Q: The target is an anti-sigma factor antagonist from Anaerotignum: MELKFLKRNRTLIIKIDGEIDHHTCEVLRGETDRAFEKMGGKNIIFRMGGVSFMDSSGIGAIIGRYKNIQRLGGRIAVAEANERVEQIFRLSAMQSLIPSFPNIDLALEYVEGGKN

The starting binder is a nanobody: QVQLQESGGGLVQTGGSLRLSCKASGRTDGLLLMAWSRQAPGKQREFVASIFWIGDFTYYSGSVKGRFTVSRDNAKETVYLQMNDLKPEDSAVYYCAALLRIRADDPPGSFDYWGRGTQVTVSS

This is the structural model for those sequences.
Amino acid sequence: MELKFLKRNRTLIIKIDGEIDHHTCEVLRGETDRAFEKMGGKNIIFRMGGVSFMDSSGIGAIIGRYKNIQRLGGRIAVAEANERVEQIFRLSAMQSLIPSFPNIDLALEYVEGGKN
Amino acid sequence: QVQLQESGGGLVQTGGSLRLSCKASGRTDGLLLMAWSRQAPGKQREFVASIFWIGDFTYYSGSVKGRFTVSRDNAKETVYLQMNDLKPEDSAVYYCAALLRIRADDPPGSFDYWGRGTQVTVSS
Repeated sequence: MELKFLKRNRTLIIKIDGEIDHHTCEVLRGETDRAFEKMGGKNIIFRMGGVSFMDSSGIGAIIGRYKNIQRLGGRIAVAEANERVEQIFRLSAMQSLIPSFPNIDLALEYVEGGKN
Repeated sequence: QVQLQESGGGLVQTGGSLRLSCKASGRTDGLLLMAWSRQAPGKQREFVASIFWIGDFTYYSGSVKGRFTVSRDNAKETVYLQMNDLKPEDSAVYYCAALLRIRADDPPGSFDYWGRGTQVTVSS
């Protein structure tokens, strides 16, 4: 699993490549939380176009970030998820909590829309 | 390996109710999603309802929303489908399915494990 962090305004953009499982989800959680705190962030976007595998631990890490961001009055979104990930997010009703967008620009409009 | 066993099917009158159960056994650590699908004679298998193992997230097909409720027993690896206001078009073999992981290259609508099914017949 590889992570890349980008900052835009108060939004942390996290590009995830590879597998999110019980081994890698701790790295995702720890590095995301550290990067978010360091920048004084408010919103998160997960860029998931390179995610090839995800189990319950990986989903849990994403939901955990949603709960934290919601407490801070921020927004969270997913961008560039493949068709299979999109389908499972729909079947789990997760998209009502963490919307999914085809590209980063639309995700940015959502998480930063009406707030500044 | 996960084994799924459905129960609770049978014959019921239009407007009646049934409760299906699906017990998961074997290596059930890390269950992500359990779902119900059904297949009527001459038709393709169709999604009915799902429950996400993390939290209380449920999802329903349009044809059953408001009539069916999916739930689980916190102490058991068991999922239930409460079917109310049953109609003849609900007659089908009902299958339980389990997903443990999301793989990017899996076909749409696929699950890792399937049960053998239980017959539901709704008479006029």

Where do they meet?

A: The structures and binding effects here are all computed, not measured. With each chain numbered sequentially, the site spans the target's helical residues Ser56, Ile59, Ile63 and several from Arg84 to Leu97, plus a loop around Phe53. The binder's CDR1 and CDR2 loops rest on the helices, while CDR3 reaches target Arg84 and Ile88 and forms backbone hydrogen bonds with target Ser52 and Met54.

Q: Would Ser110Ala in the binder's CDR3 disrupt binding?

A: No, predicted binding looks undisturbed. Alanine gives up serine's side-chain hydrogen bond to target Arg84 but keeps the backbone one, suggesting the hydroxyl is dispensable. Only improvements carry forward, so serine stays.

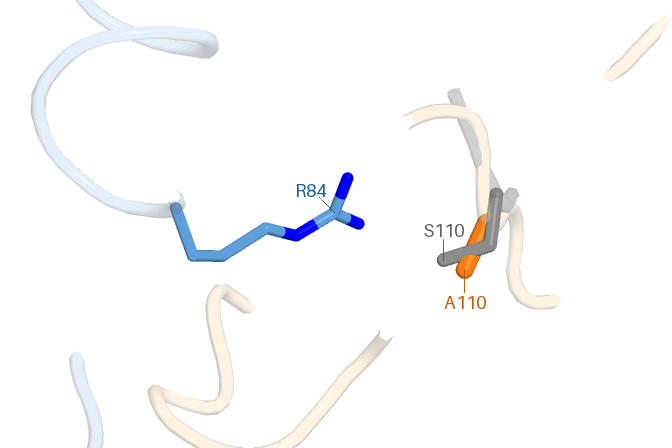
Ser110Ala beside target Arg84, with the old side chain gray, the new one orange and target residues blue. The close-ups each come from a single predicted structure, whose polar contacts are dashed; the text follows the consensus of the predictions, so the two can differ.

Q: Would Leu99Thr in CDR3 be a step backward?

A: Yes, modelled binding worsens. Leucine rests against target Ile88, which the shorter, more polar threonine only grazes, and binder Ser110 loses a hydrogen bond to target Arg84. Hydrophobic reach probably matters here.

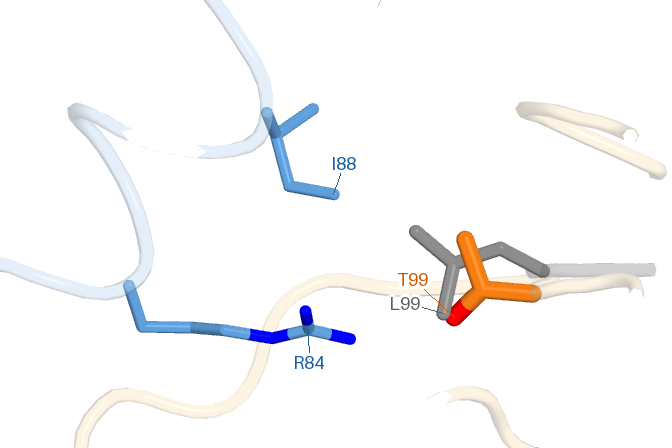
Leu99Thr with target Arg84 and Ile88.

Q: Does Pro108Gln in CDR3 improve affinity?

A: No, predicted affinity drops. Proline brushes target Glu83, Arg84 and Gln87, whereas glutamine finds no lasting contact. Other contacts rearrange, with binder Asp106 leaving target Arg84, so proline's rigidity may help shape the loop.

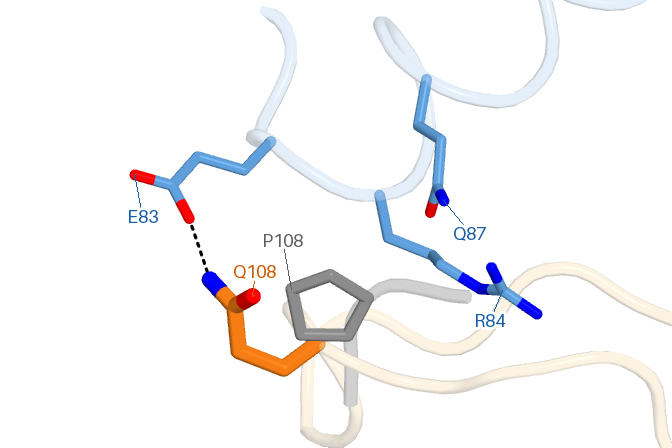
Pro108Gln with target Glu83, Arg84 and Gln87.

Q: Before I order Leu32Ile in CDR1, does it hurt binding?

A: No, it is predicted to help. Isoleucine keeps leucine's contacts with target Ser56 and Ile59 and adds Asp55, so branching nearer the backbone seems to fit better. This variant becomes the best design so far.

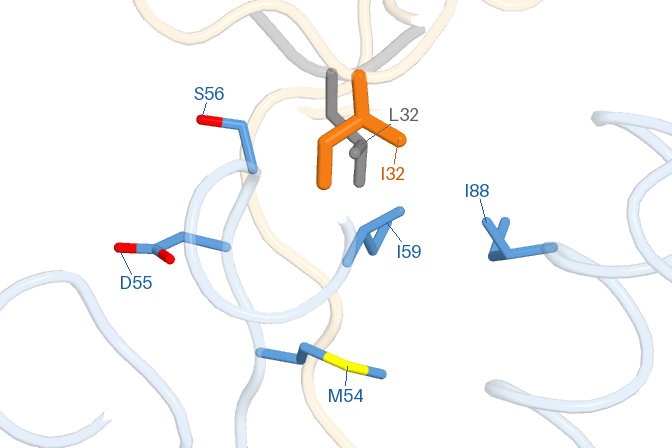
Leu32Ile with target Asp55, Ser56 and Ile59.

Q: Would Tyr59Asp in CDR2 disrupt binding?

A: Yes, computed binding weakens. Tyrosine lies against target Arg90 and Leu91, while aspartate keeps only Leu91. A broad ring probably covers this patch better than a short, charged group.

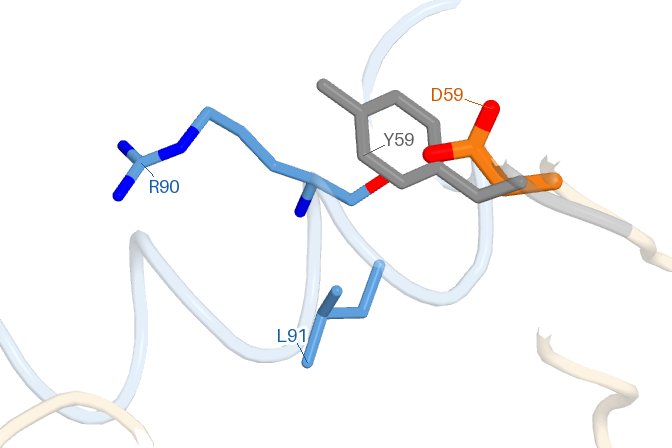
Tyr59Asp with target Arg90 and Leu91.

Q: Would Asp106Asn in CDR3 set the binder back?

A: Yes, binding is expected to worsen. Aspartate sits against target Arg84, which asparagine hardly meets. The two are similar in size, so the likely cause is lost attraction to arginine's positive charge.

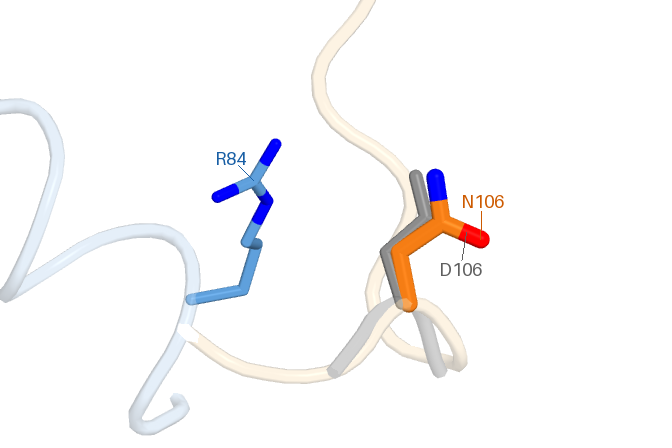
Asp106Asn with target Arg84.

Q: Does Ile54Thr in CDR2 raise affinity?

A: No, modelled affinity falls. Isoleucine touches target Ser56 and Ile59, but threonine holds no stable contact. It is probably too small and polar for this helical surface.

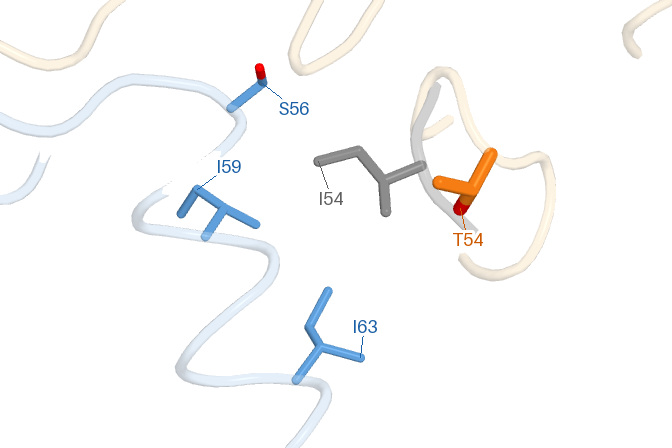
Ile54Thr with target Ser56, Ile59 and Ile63.

Q: Before Leu33Tyr in CDR1 goes on the order sheet, does it hurt binding?

A: Yes, predicted binding suffers badly. In the best design so far, leucine just skims target Ile88 and Leu91. Tyrosine presses on Ile88, but binder Tyr59 loses target Arg90 and binder Ile102 loses target Val85. The ring may crowd the interface.

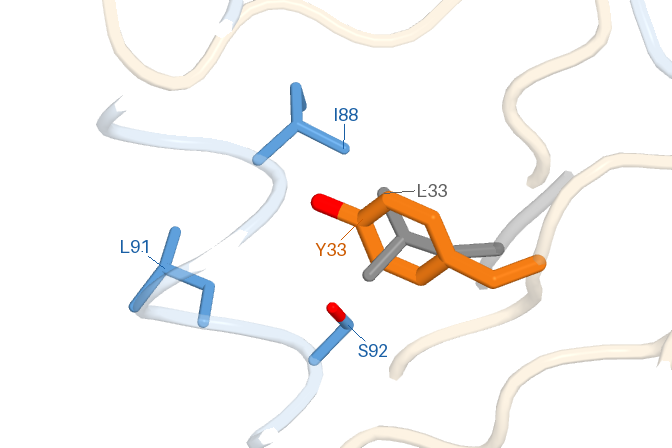
Leu33Tyr with target Ile88, Leu91 and Ser92.

Q: Would Ser50Arg in CDR2 disrupt binding?

A: Yes, severely, according to the prediction. Serine's hydrogen bond to the backbone of target Leu91 gives way to simple packing. Despite new contacts elsewhere, binder Phe47, Tyr59 and Leu99 lose their hold on target Leu91, Arg90 and Ile88, respectively. Arginine appears too large here.

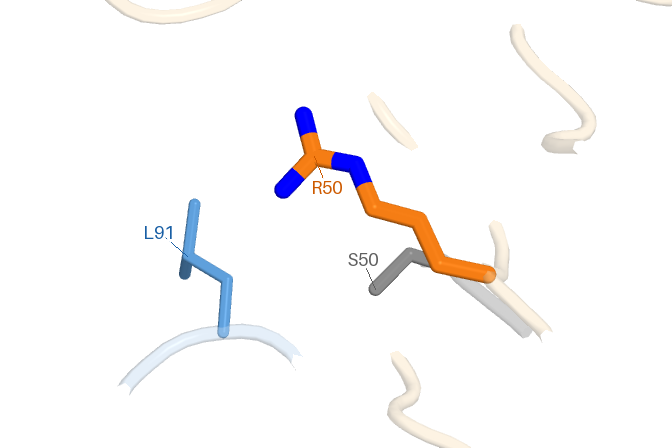
Ser50Arg with target Leu91.

Q: Would Gly30Arg in CDR1 be a step backward?

A: No, the prediction is more like standing still. Glycine grazes target Ser56, and arginine adds only a glancing touch of target His22. The position seems peripheral, and glycine stays.

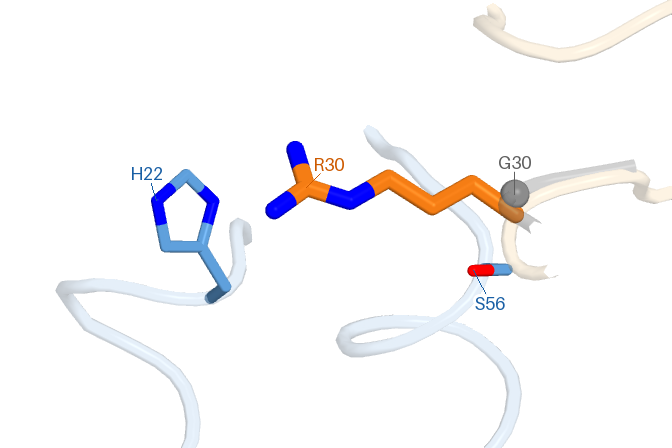
Gly30Arg with target His22 and Ser56.

Q: Does Phe57Leu in CDR2 improve affinity?

A: Yes, computed affinity improves. Leucine retains the contact with target Leu97 and adds Ala93, while binder Leu33 gains target Ser92. A more flexible hydrophobic side chain may settle in better than the ring. This change is kept alongside Leu32Ile.

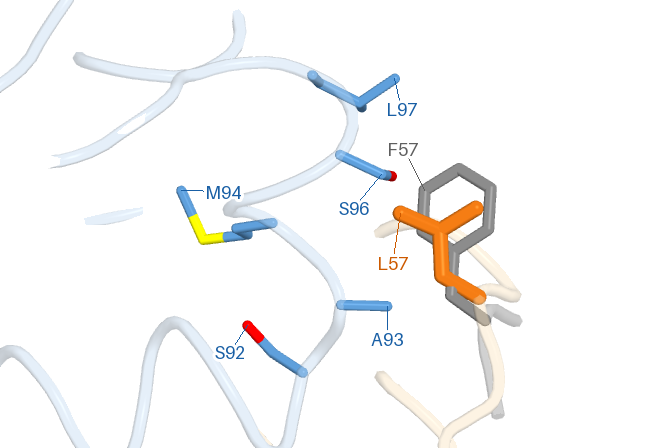
Phe57Leu with target Ser92, Ala93 and Leu97.

Q: Before I order Leu100Gly in CDR3, does it harm binding?

A: Yes, modelled binding suffers. Both residues merely brush target Asp55 and Ser56, so their own contacts don't explain it. Among other shifts, binder Ile54 leaves target Ser56 and Ile59; glycine's flexibility may unsettle neighbouring loops.

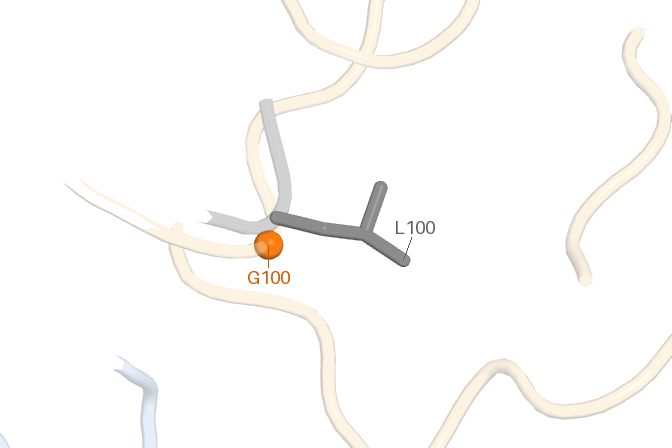
Leu100Gly, with no target residue near enough to be drawn.

Q: Would Gly55Leu in CDR2 disrupt binding?

A: No, it enhances predicted binding. Glycine has no lasting contact, whereas leucine reaches target Ile63. Binder Ile54 also gains that residue, and binder Ile32 meets target Ile59, probably extending the hydrophobic interface. The change joins the best design so far.

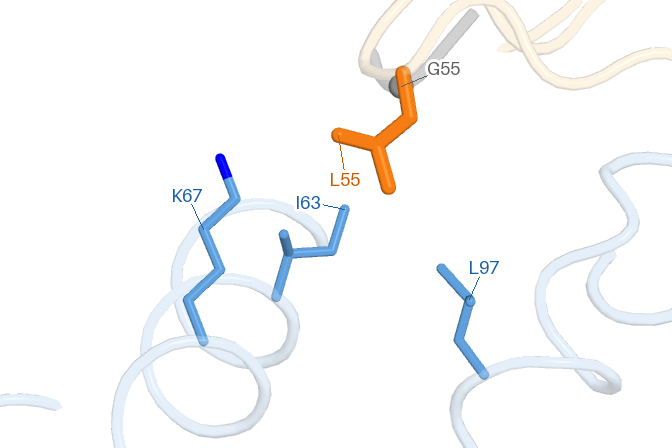
Gly55Leu with target Ile63, Lys67 and Leu97.

Q: Would Phe52Asn in CDR2 set the binder back?

A: No, computed binding stays about level. Phenylalanine touches target Ile59, Ile63, Ser92 and Met94. Asparagine keeps only Ser92 but hydrogen-bonds to its backbone, which may offset the lost packing. Phenylalanine stays.

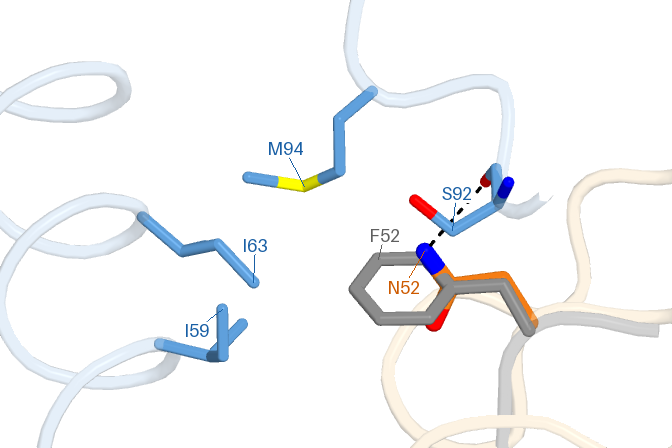
Phe52Asn with target Ile59, Ile63, Ser92 and Met94.

Q: Does Leu57Val in CDR2 increase affinity?

A: No, expected affinity drops. Leucine spans target Ala93 and Leu97, but valine reaches only Ala93. With phenylalanine having favored Leu97, leucine's advantage seems to be bridging both.

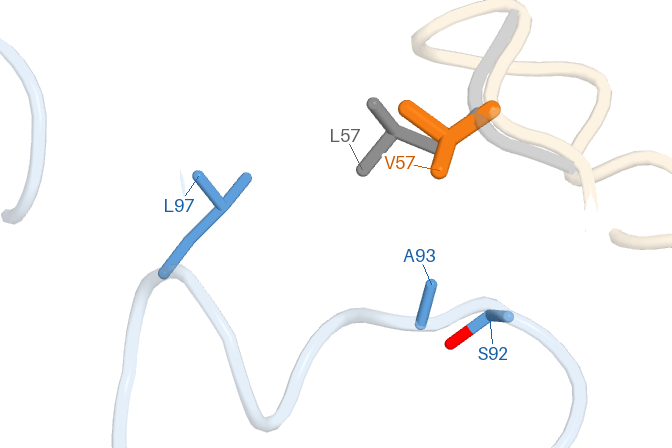
Leu57Val with target Ser92, Ala93 and Leu97.

Q: Before Arg101Trp in CDR3 goes on the order sheet, does it hurt binding?

A: No, it is predicted to be essentially neutral. Either side chain lies against target Phe53, suggesting this contact needs no positive charge. Arginine is retained.

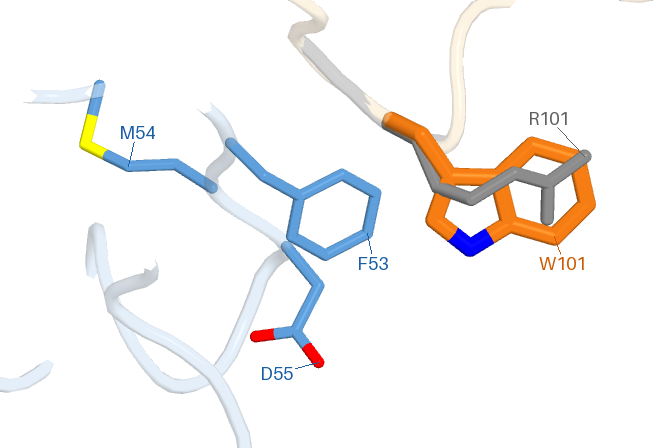
Arg101Trp with target Phe53, Met54 and Asp55.

Q: Would Leu33Trp in CDR1 disrupt binding?

A: Yes, modelled binding is far weaker. Tryptophan adds target Ile88 to leucine's contacts with Leu91 and Ser92, but binder Ile32, Ile54 and Tyr59 lose target Ile59, Ser56 and Arg90, respectively. As with tyrosine, bulk probably displaces the neighbours.

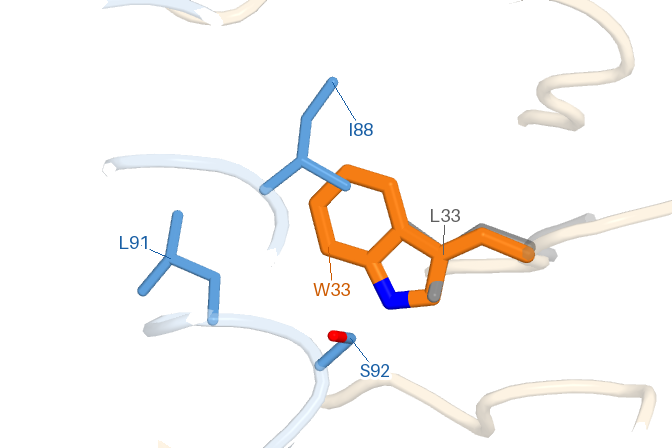
Leu33Trp with target Ile88, Leu91 and Ser92.

Q: Which design is best overall?

A: The one combining Leu32Ile, Gly55Leu and Phe57Leu. It is predicted to bind far better than the start, with a confidently modelled interface: QVQLQESGGGLVQTGGSLRLSCKASGRTDGLILMAWSRQAPGKQREFVASIFWILDLTYYSGSVKGRFTVSRDNAKETVYLQMNDLKPEDSAVYYCAALLRIRADDPPGSFDYWGRGTQVTVSS

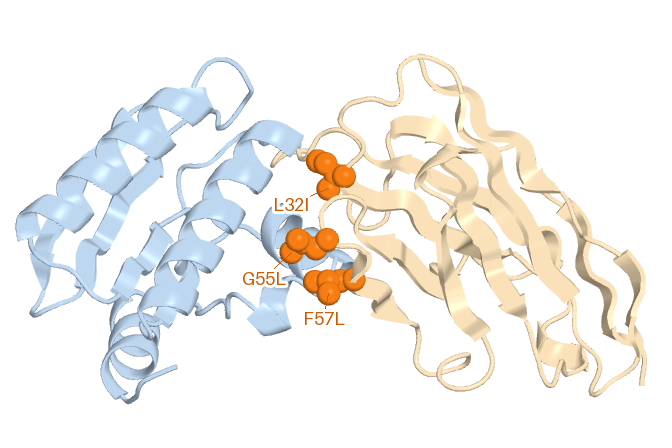
The final complex, with the target pale blue, the binder pale orange and side chains that differ from the start as orange spheres.

Q: What does this target want from a binder?

A: The predictions favor well-fitted aliphatic side chains along its helices: binder Ile32 and Ile54 at target Ser56 and Ile59, binder Leu55 at target Ile63, binder Leu57 across target Ala93 and Leu97, and binder Leu99 at target Ile88. Around target Leu91, they favor the binder's medium-sized Leu33, small hydrogen-bonding Ser50 and aromatic Tyr59.

In CDR3, they favor proline at 108 and a negative charge at 106, facing target Arg84. Binder Ile102 and Ala104 supply backbone bonds to the target's loop, though no variant probes them. Binder positions 30, 52, 101 and 110 each tolerate the one alternative tried.

The predictions argue against shortening the binder's side chains at 54, 59, 99 and 100 or going to valine at 57, and most strongly against large rings at 33 or arginine at 50.